# Nanobody mutations at a helix, loop and strand surface of an ABM domain

The nanobody covers a surface of an ABM domain-containing protein where helices, a loop and a strand come together, mixing hydrophobic and charged side chains.

Target sequence: MAKAYLQITLKINAPEREAATKVYTAYKEPFLSGISGAVSKELLVRDEDVQVLHGFTSEADAKAYLESDLFTNDVVVGLKDLLQAEPEIRIYSTF

Starting nanobody: DVQLVESGGGLVQPGGSLRLSCAASESLSSAYFIAWYRQGPGEQRELVAVITRSGGTNYADSVKGRFTISRDNAKNMVYLLMSNLRPEDTAVYYCNRLRSDPWGQGTQVTVSS

Backbone model:
Amino acid sequence: MAKAYLQITLKINAPEREAATKVYTAYKEPFLSGISGAVSKELLVRDEDVQVLHGFTSEADAKAYLESDLFTNDVVVGLKDLLQAEPEIRIYSTF
Amino acid sequence: DVQLVESGGGLVQPGGSLRLSCAASESLSSAYFIAWYRQGPGEQRELVAVITRSGGTNYADSVKGRFTISRDNAKNMVYLLMSNLRPEDTAVYYCNRLRSDPWGQGTQVTVSS
Repeated sequence: MAKAYLQITLKINAPEREAATKVYTAYKEPFLSGISGAVSKELLVRDEDVQVLHGFTSEADAKAYLESDLFTNDVVVGLKDLLQAEPEIRIYSTF
Repeated sequence: DVQLVESGGGLVQPGGSLRLSCAASESLSSAYFIAWYRQGPGEQRELVAVITRSGGTNYADSVKGRFTISRDNAKNMVYLLMSNLRPEDTAVYYCNRLRSDPWGQGTQVTVSS
């Protein structure tokens, strides 16, 4: 059974990182408990950006999540004032 | 690389309706998020509505229930149907990818009796 990963990379400047972390924390359990196929959610950080790495049981579930209200509320509503650039969205299947 | 051009603005009475159009220069399939923004006199540009590639939508609280964003990927168009307009909706309206540069000229909406 192939696993899939959704990478959402977010340009967020250092002063806004604490606020972004709070949004991530607020949306983690609703994602894991409420999104079909959701198996993991991690926040990856580096100086240049942050990335929310989402694990799914299938690529189809990752694509469906991107259509969900939870995704829109997390990224568009929760982060809109913190983002410095358009989010980068990539889906990968595991080999 | 998608260029977006706004149109459809005008003068309208309070309580009226207006549909704004956003024409894309090429296929919208590459744009995950298209949004309408507005900027009133002396104000910062604010996000009004967003639509995802698959049709998911979100609205600012100030327009929820009155405005509808839609997209027609076959025609490379995004629309904002504005209903029950109020003087507070007076602004230049812009269509763009989420948090992207550059911005178009926008289209003026004026709600006045």

On the target, Leu66, Glu67, Phe71, Thr72, Val75, Val76 and Val77 are helical, Lys80 and Leu83 through Glu86 lie in a loop, and Ile89 belongs to a strand. Both chains are numbered sequentially, without an antibody numbering scheme. All structures and binding outcomes here come from computation, not measurement. Each design is made from, and compared with, the working design, the best one so far.

## The CDR loops across the helices and target loop

With Y32S in CDR1 and R99Y in CDR3, predicted affinity falls sharply. Binder Tyr32 normally lies against target Leu66 and Ile89, while binder Arg99 rests on target Leu83 and hydrogen-bonds to its backbone. The variant has no reliable pose, and either mutation could be responsible.

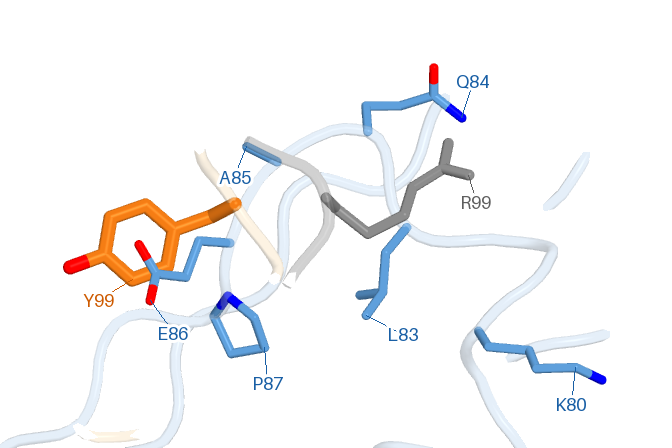
R99Y overlaid on the earlier design's pose near target Lys80 and Leu83 through Pro87, with the old side chain gray, the new one orange and target residues blue. The close-ups each come from a single predicted structure, whose polar contacts are dashed; some don't hold up in repeat predictions, and the text doesn't count them.

Combining V50I in CDR2 with R97G and L98F in CDR3 weakens the modelled interaction. In the working design, binder Val50 contacts target Val76, Arg97 forms a salt bridge with target Glu86, and Leu98 grazes both. Glycine cannot supply that bridge, but the uncertain pose leaves the cause open.

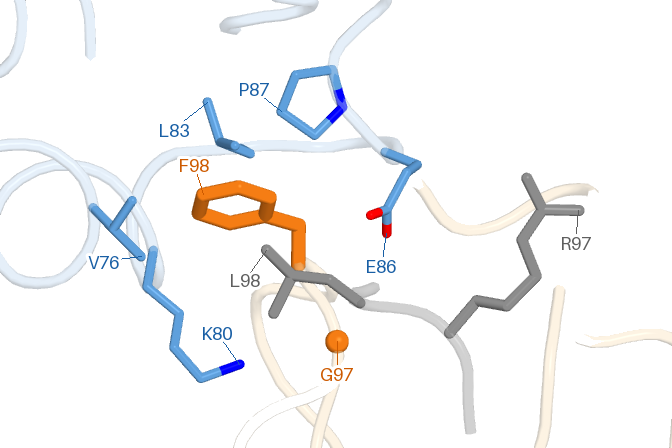
L98F and R97G beside target Val76, Lys80, Leu83, Glu86 and Pro87.

F33M in CDR1 with L98P is expected to hurt binding badly. Methionine removes the ring that meets target Phe71, Val76 and Ile89, and proline constrains the CDR3 backbone. Either could explain why the nanobody is no longer placed with confidence.

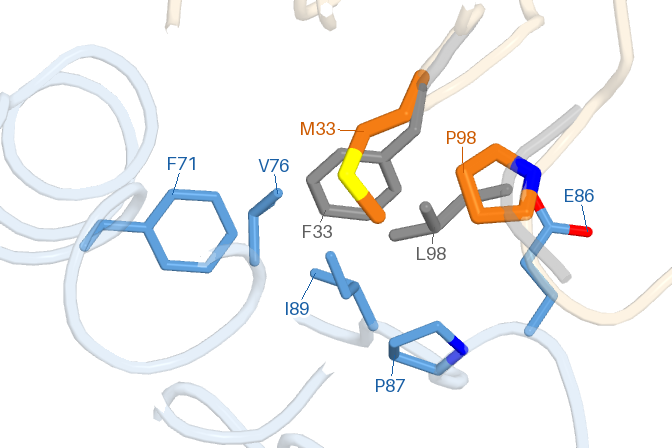
F33M and L98P overlaid on the earlier pose, with target Phe71, Val76, Glu86, Pro87 and Ile89.

Y32L alone reduces predicted binding. No dependable pose emerges, but leucine may be too short to replace tyrosine against target Leu66 and Ile89, suggesting that hydrophobicity is not enough here.

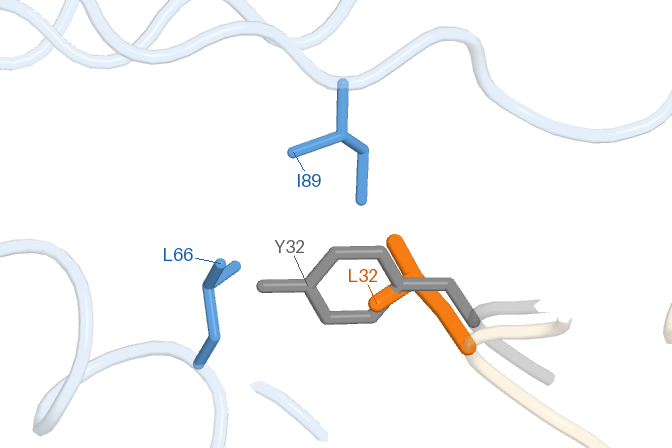
Y32L near target Leu66 and Ile89.

T57D in CDR2 also lowers predicted affinity. The original threonine only brushes target Thr72, and the variant's placement is uncertain, so contacts do not explain the decline.

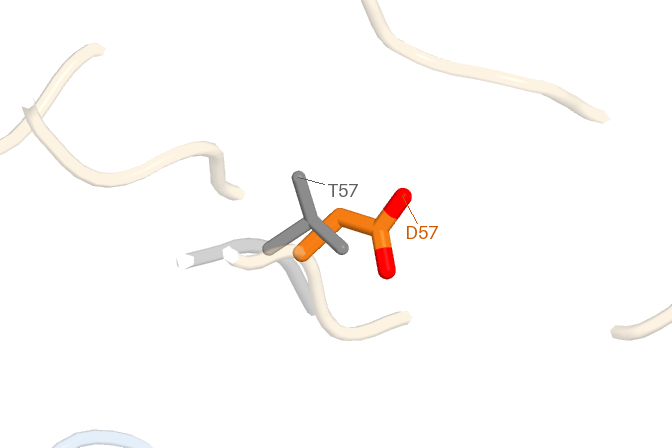
T57D, with no target residue close enough to be drawn.

S54G in CDR2 with R97Y leaves predicted binding essentially unchanged. Binder residue 54 loses most of its contact with target Glu67, and Tyr97 rests against target Glu86 without a salt bridge. Binder Arg99 loses its hydrogen bond to target Leu83, while Leu98 gains packing there, possibly in compensation. The Arg97 bridge thus appears dispensable in this setting. The starting nanobody remains the working design.

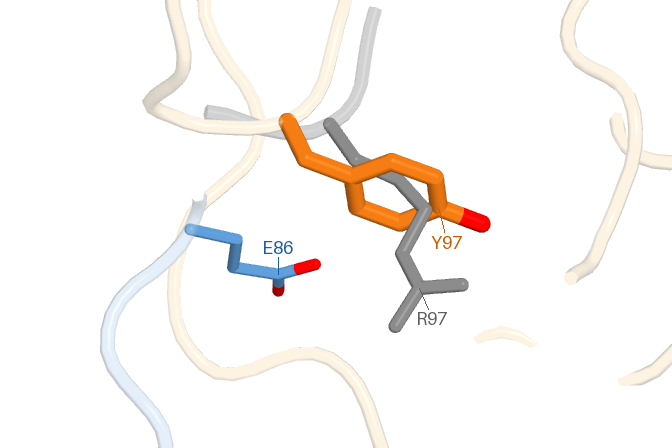
R97Y next to target Glu86.

## The hydrophobic patch and its charged rim

With Y32R, N58D in CDR2 and L98I, the modelled interaction gets stronger. Binder Arg32 keeps the contacts with target Leu66 and Ile89, reaches Phe71 and forms a salt bridge with Glu67, a role suited to its long stem and charged tip. Where binder Asn58 barely met the helix, Asp58 packs against target Val77 and pairs with Lys80. Binder Ile98 sits closer than leucine did, contacting target Ala85 and Glu86 and making a backbone-to-backbone hydrogen bond with the latter. Binder Arg99 also reaches target Gln84. The individual contributions cannot be separated, and all three mutations enter the working design.

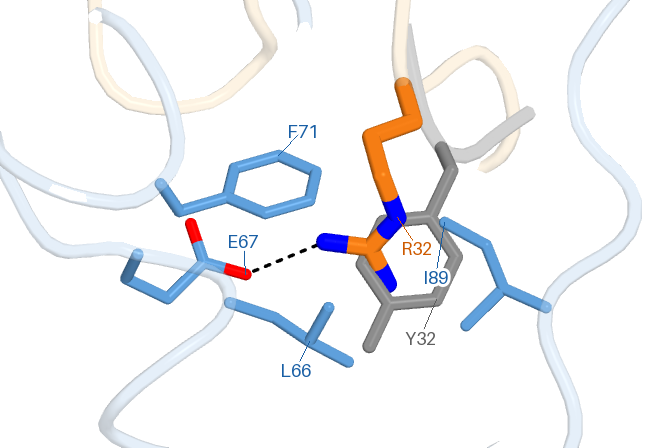
Y32R among target Leu66, Glu67, Phe71 and Ile89.

Predicted affinity drops steeply with F33Y and T57W. In the working design, binder Phe33 nestles among target Phe71, Val75, Val76 and Pro87, while Thr57 skims Thr72 and Val77. A hydroxyl may suit that nonpolar patch poorly, or tryptophan may crowd the helix; no trustworthy pose is available to decide.

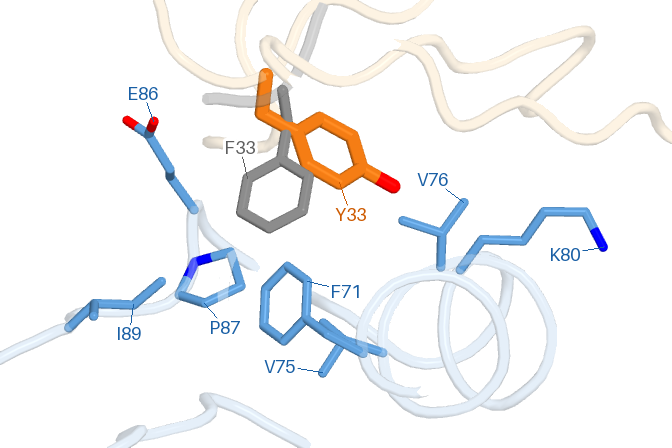
F33Y overlaid on the earlier pose, with target Phe71, Val75, Val76, Pro87 and Ile89 among the residues drawn.

## CDR2 along the helix and its neighboring contacts

T57D with Y59F, both in CDR2, improves predicted binding. As before the change, binder residue 57 only skims target Thr72 and Val77, and residue 59 skims Lys80. Binder Val50 gains contact with target Lys80, but contacts explain little else. Since T57D alone was unfavorable in the starting nanobody, either its effect depends on context or Y59F outweighs it. Both mutations are carried forward.

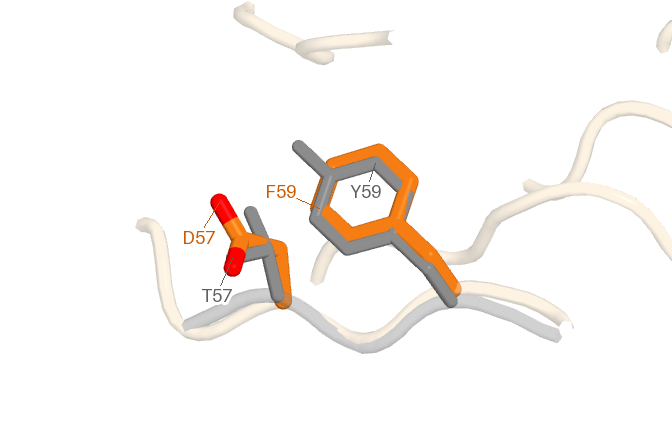
T57D and Y59F, with no target residue near enough to be shown.

G56I in CDR2 makes the modelled interaction much weaker. Isoleucine presses on target Thr72, which glycine scarcely reached, but binder Asp58 loses its packing against target Val77. The added side chain may displace the loop.

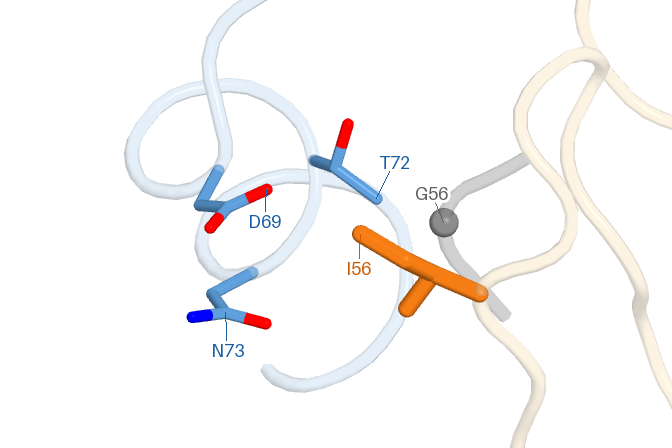
G56I facing target Asp69, Thr72 and Asn73.

R32I, R53W in CDR2 and R97L together bring a large fall in predicted affinity. They remove the salt bridges from binder Arg32 and Arg53 to target Glu67, and from Arg97 to target Glu86. The pose becomes unreliable, plausibly because both glutamates lose their charged partners at once.

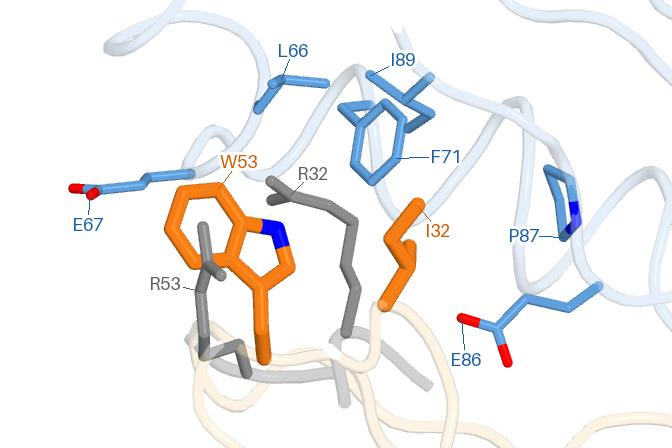
R32I and R53W with target Leu66, Glu67, Phe71, Glu86, Pro87 and Ile89.

Predicted binding is greatly reduced by R32M, D58E and I98L. Methionine cannot pair with target Glu67, glutamate extends the acidic partner of target Lys80, and leucine shifts the branch point beside target Ala85 and Glu86. Without a credible pose, the loss cannot be assigned to any one change.

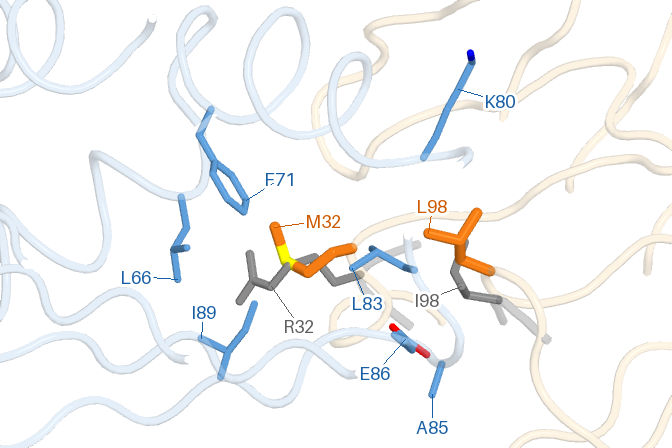
R32M and I98L with target Leu66, Phe71, Lys80, Leu83, Ala85, Glu86 and Ile89.

G56F is expected to hurt binding, though less than G56I. The ring gains contact with target Thr72, while binder Arg32, Val50 and Asp58 lose packing against target Leu66, Val76 and Val77, respectively. Again, filling this space seems to unsettle the surrounding interface.

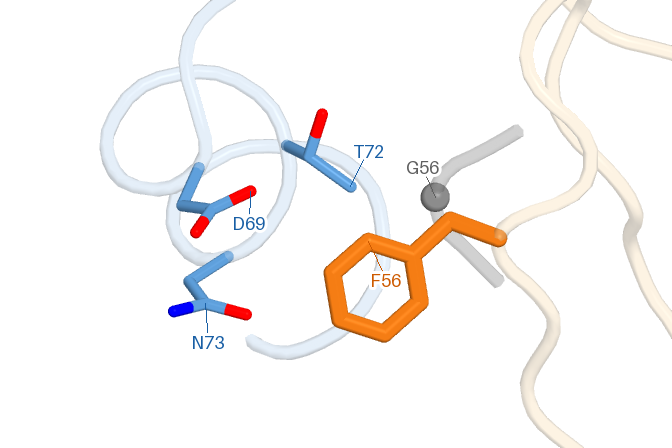
G56F beside target Asp69, Thr72 and Asn73.

## CDR1, CDR2 and CDR3 around Val76

The modelled interaction gets far weaker with F33L alone. Leucine retains target Pro87 but loses Phe71, Val75 and Val76. Binder Arg32 also comes away from target Phe71, and Ile98, despite reaching target Leu83, loses its backbone hydrogen bond to Glu86. The phenyl ring apparently both fills the patch and helps seat neighboring residues.

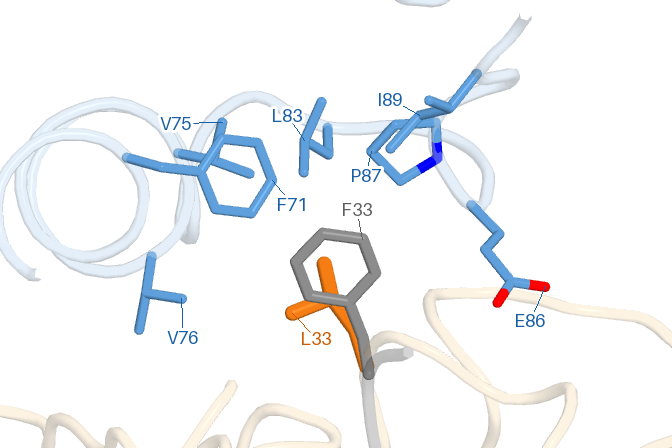
F33L amid target Phe71, Val75, Val76, Leu83, Glu86, Pro87 and Ile89.

Predicted affinity rises with T52A in CDR2. Like threonine, alanine hardly meets target Thr72 and Val76, so the gain looks indirect, perhaps from letting the loop settle. Binder Ser54 now hydrogen-bonds to target Thr72, and Asp58 reaches target Val76. Binder Arg32 trades packing on target Leu66 for a hydrogen bond to its backbone, while Phe33 loses contact with target Pro87. T52A joins the working design.

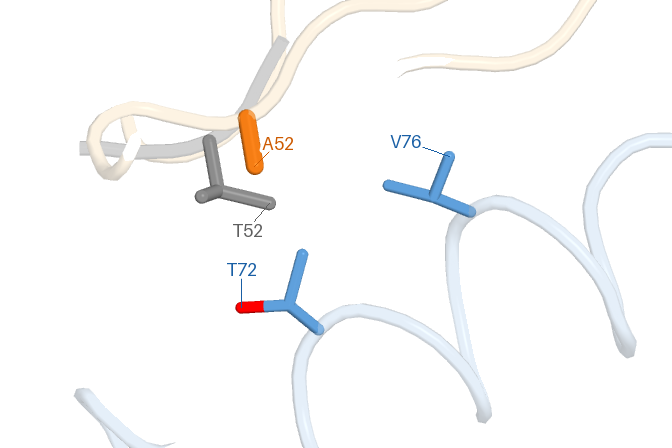
T52A near target Thr72 and Val76.

G56S, F59M and I98L together reduce predicted binding. Binder Ser56 and Met59 remain marginal contacts, near the target helix and Lys80 respectively. Binder Leu98 keeps its packing and backbone hydrogen bond with target Glu86 but loses Leu83 and Ala85, and the bond from binder Ser54 to target Thr72 disappears. Either loss may contribute, and the mutations are not retained.

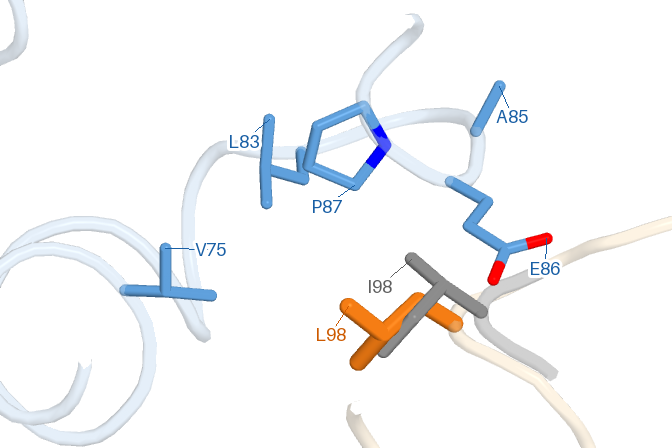
I98L beside target Val75, Leu83, Ala85, Glu86 and Pro87.

## The complete interface

The best design carries Y32R, T52A, T57D, N58D, Y59F and L98I. Its interface is modelled with confidence, and its predicted binding is far stronger than that of the starting nanobody.

Final nanobody: DVQLVESGGGLVQPGGSLRLSCAASESLSSARFIAWYRQGPGEQRELVAVIARSGGDDFADSVKGRFTISRDNAKNMVYLLMSNLRPEDTAVYYCNRIRSDPWGQGTQVTVSS

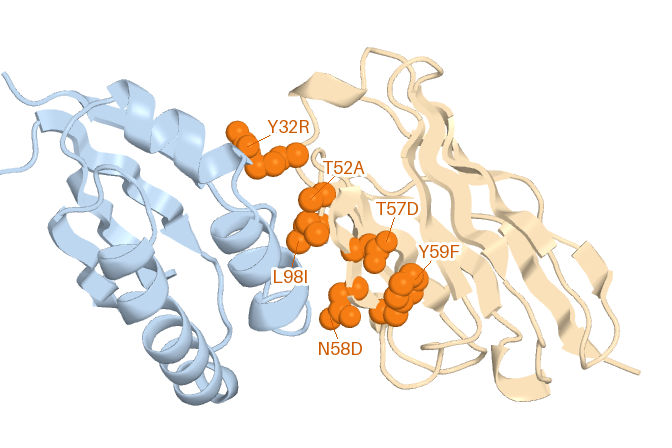
The final complex, with the target pale blue, the binder pale orange and side chains that differ from the start shown as orange spheres.

The predictions favor a hydrophobic center bordered by complementary charges. Binder Phe33 covers target Phe71, Val75 and Val76, supported by binder Val50 and by framework Leu47 against target Lys80. At the rim, binder Arg32 and Arg53 pair with target Glu67, and Asp58 with target Lys80. Along the target loop, binder Ile98 provides beta-branched packing and a backbone hydrogen bond to Glu86, while Arg99 holds the Leu83 backbone. Binder Arg97 also pairs with target Glu86, although tyrosine is tolerated alongside S54G. Support for these rim and loop residues comes mostly from combined mutations.

Near target Thr72, the models prefer small binder residues, namely Ala52 and Gly56, with Ser54 supplying a hydrogen bond. They disfavor bulk at position 56, replacing Phe33, short or purely hydrophobic side chains at position 32, and removing the arginines that face the target's glutamates all at once.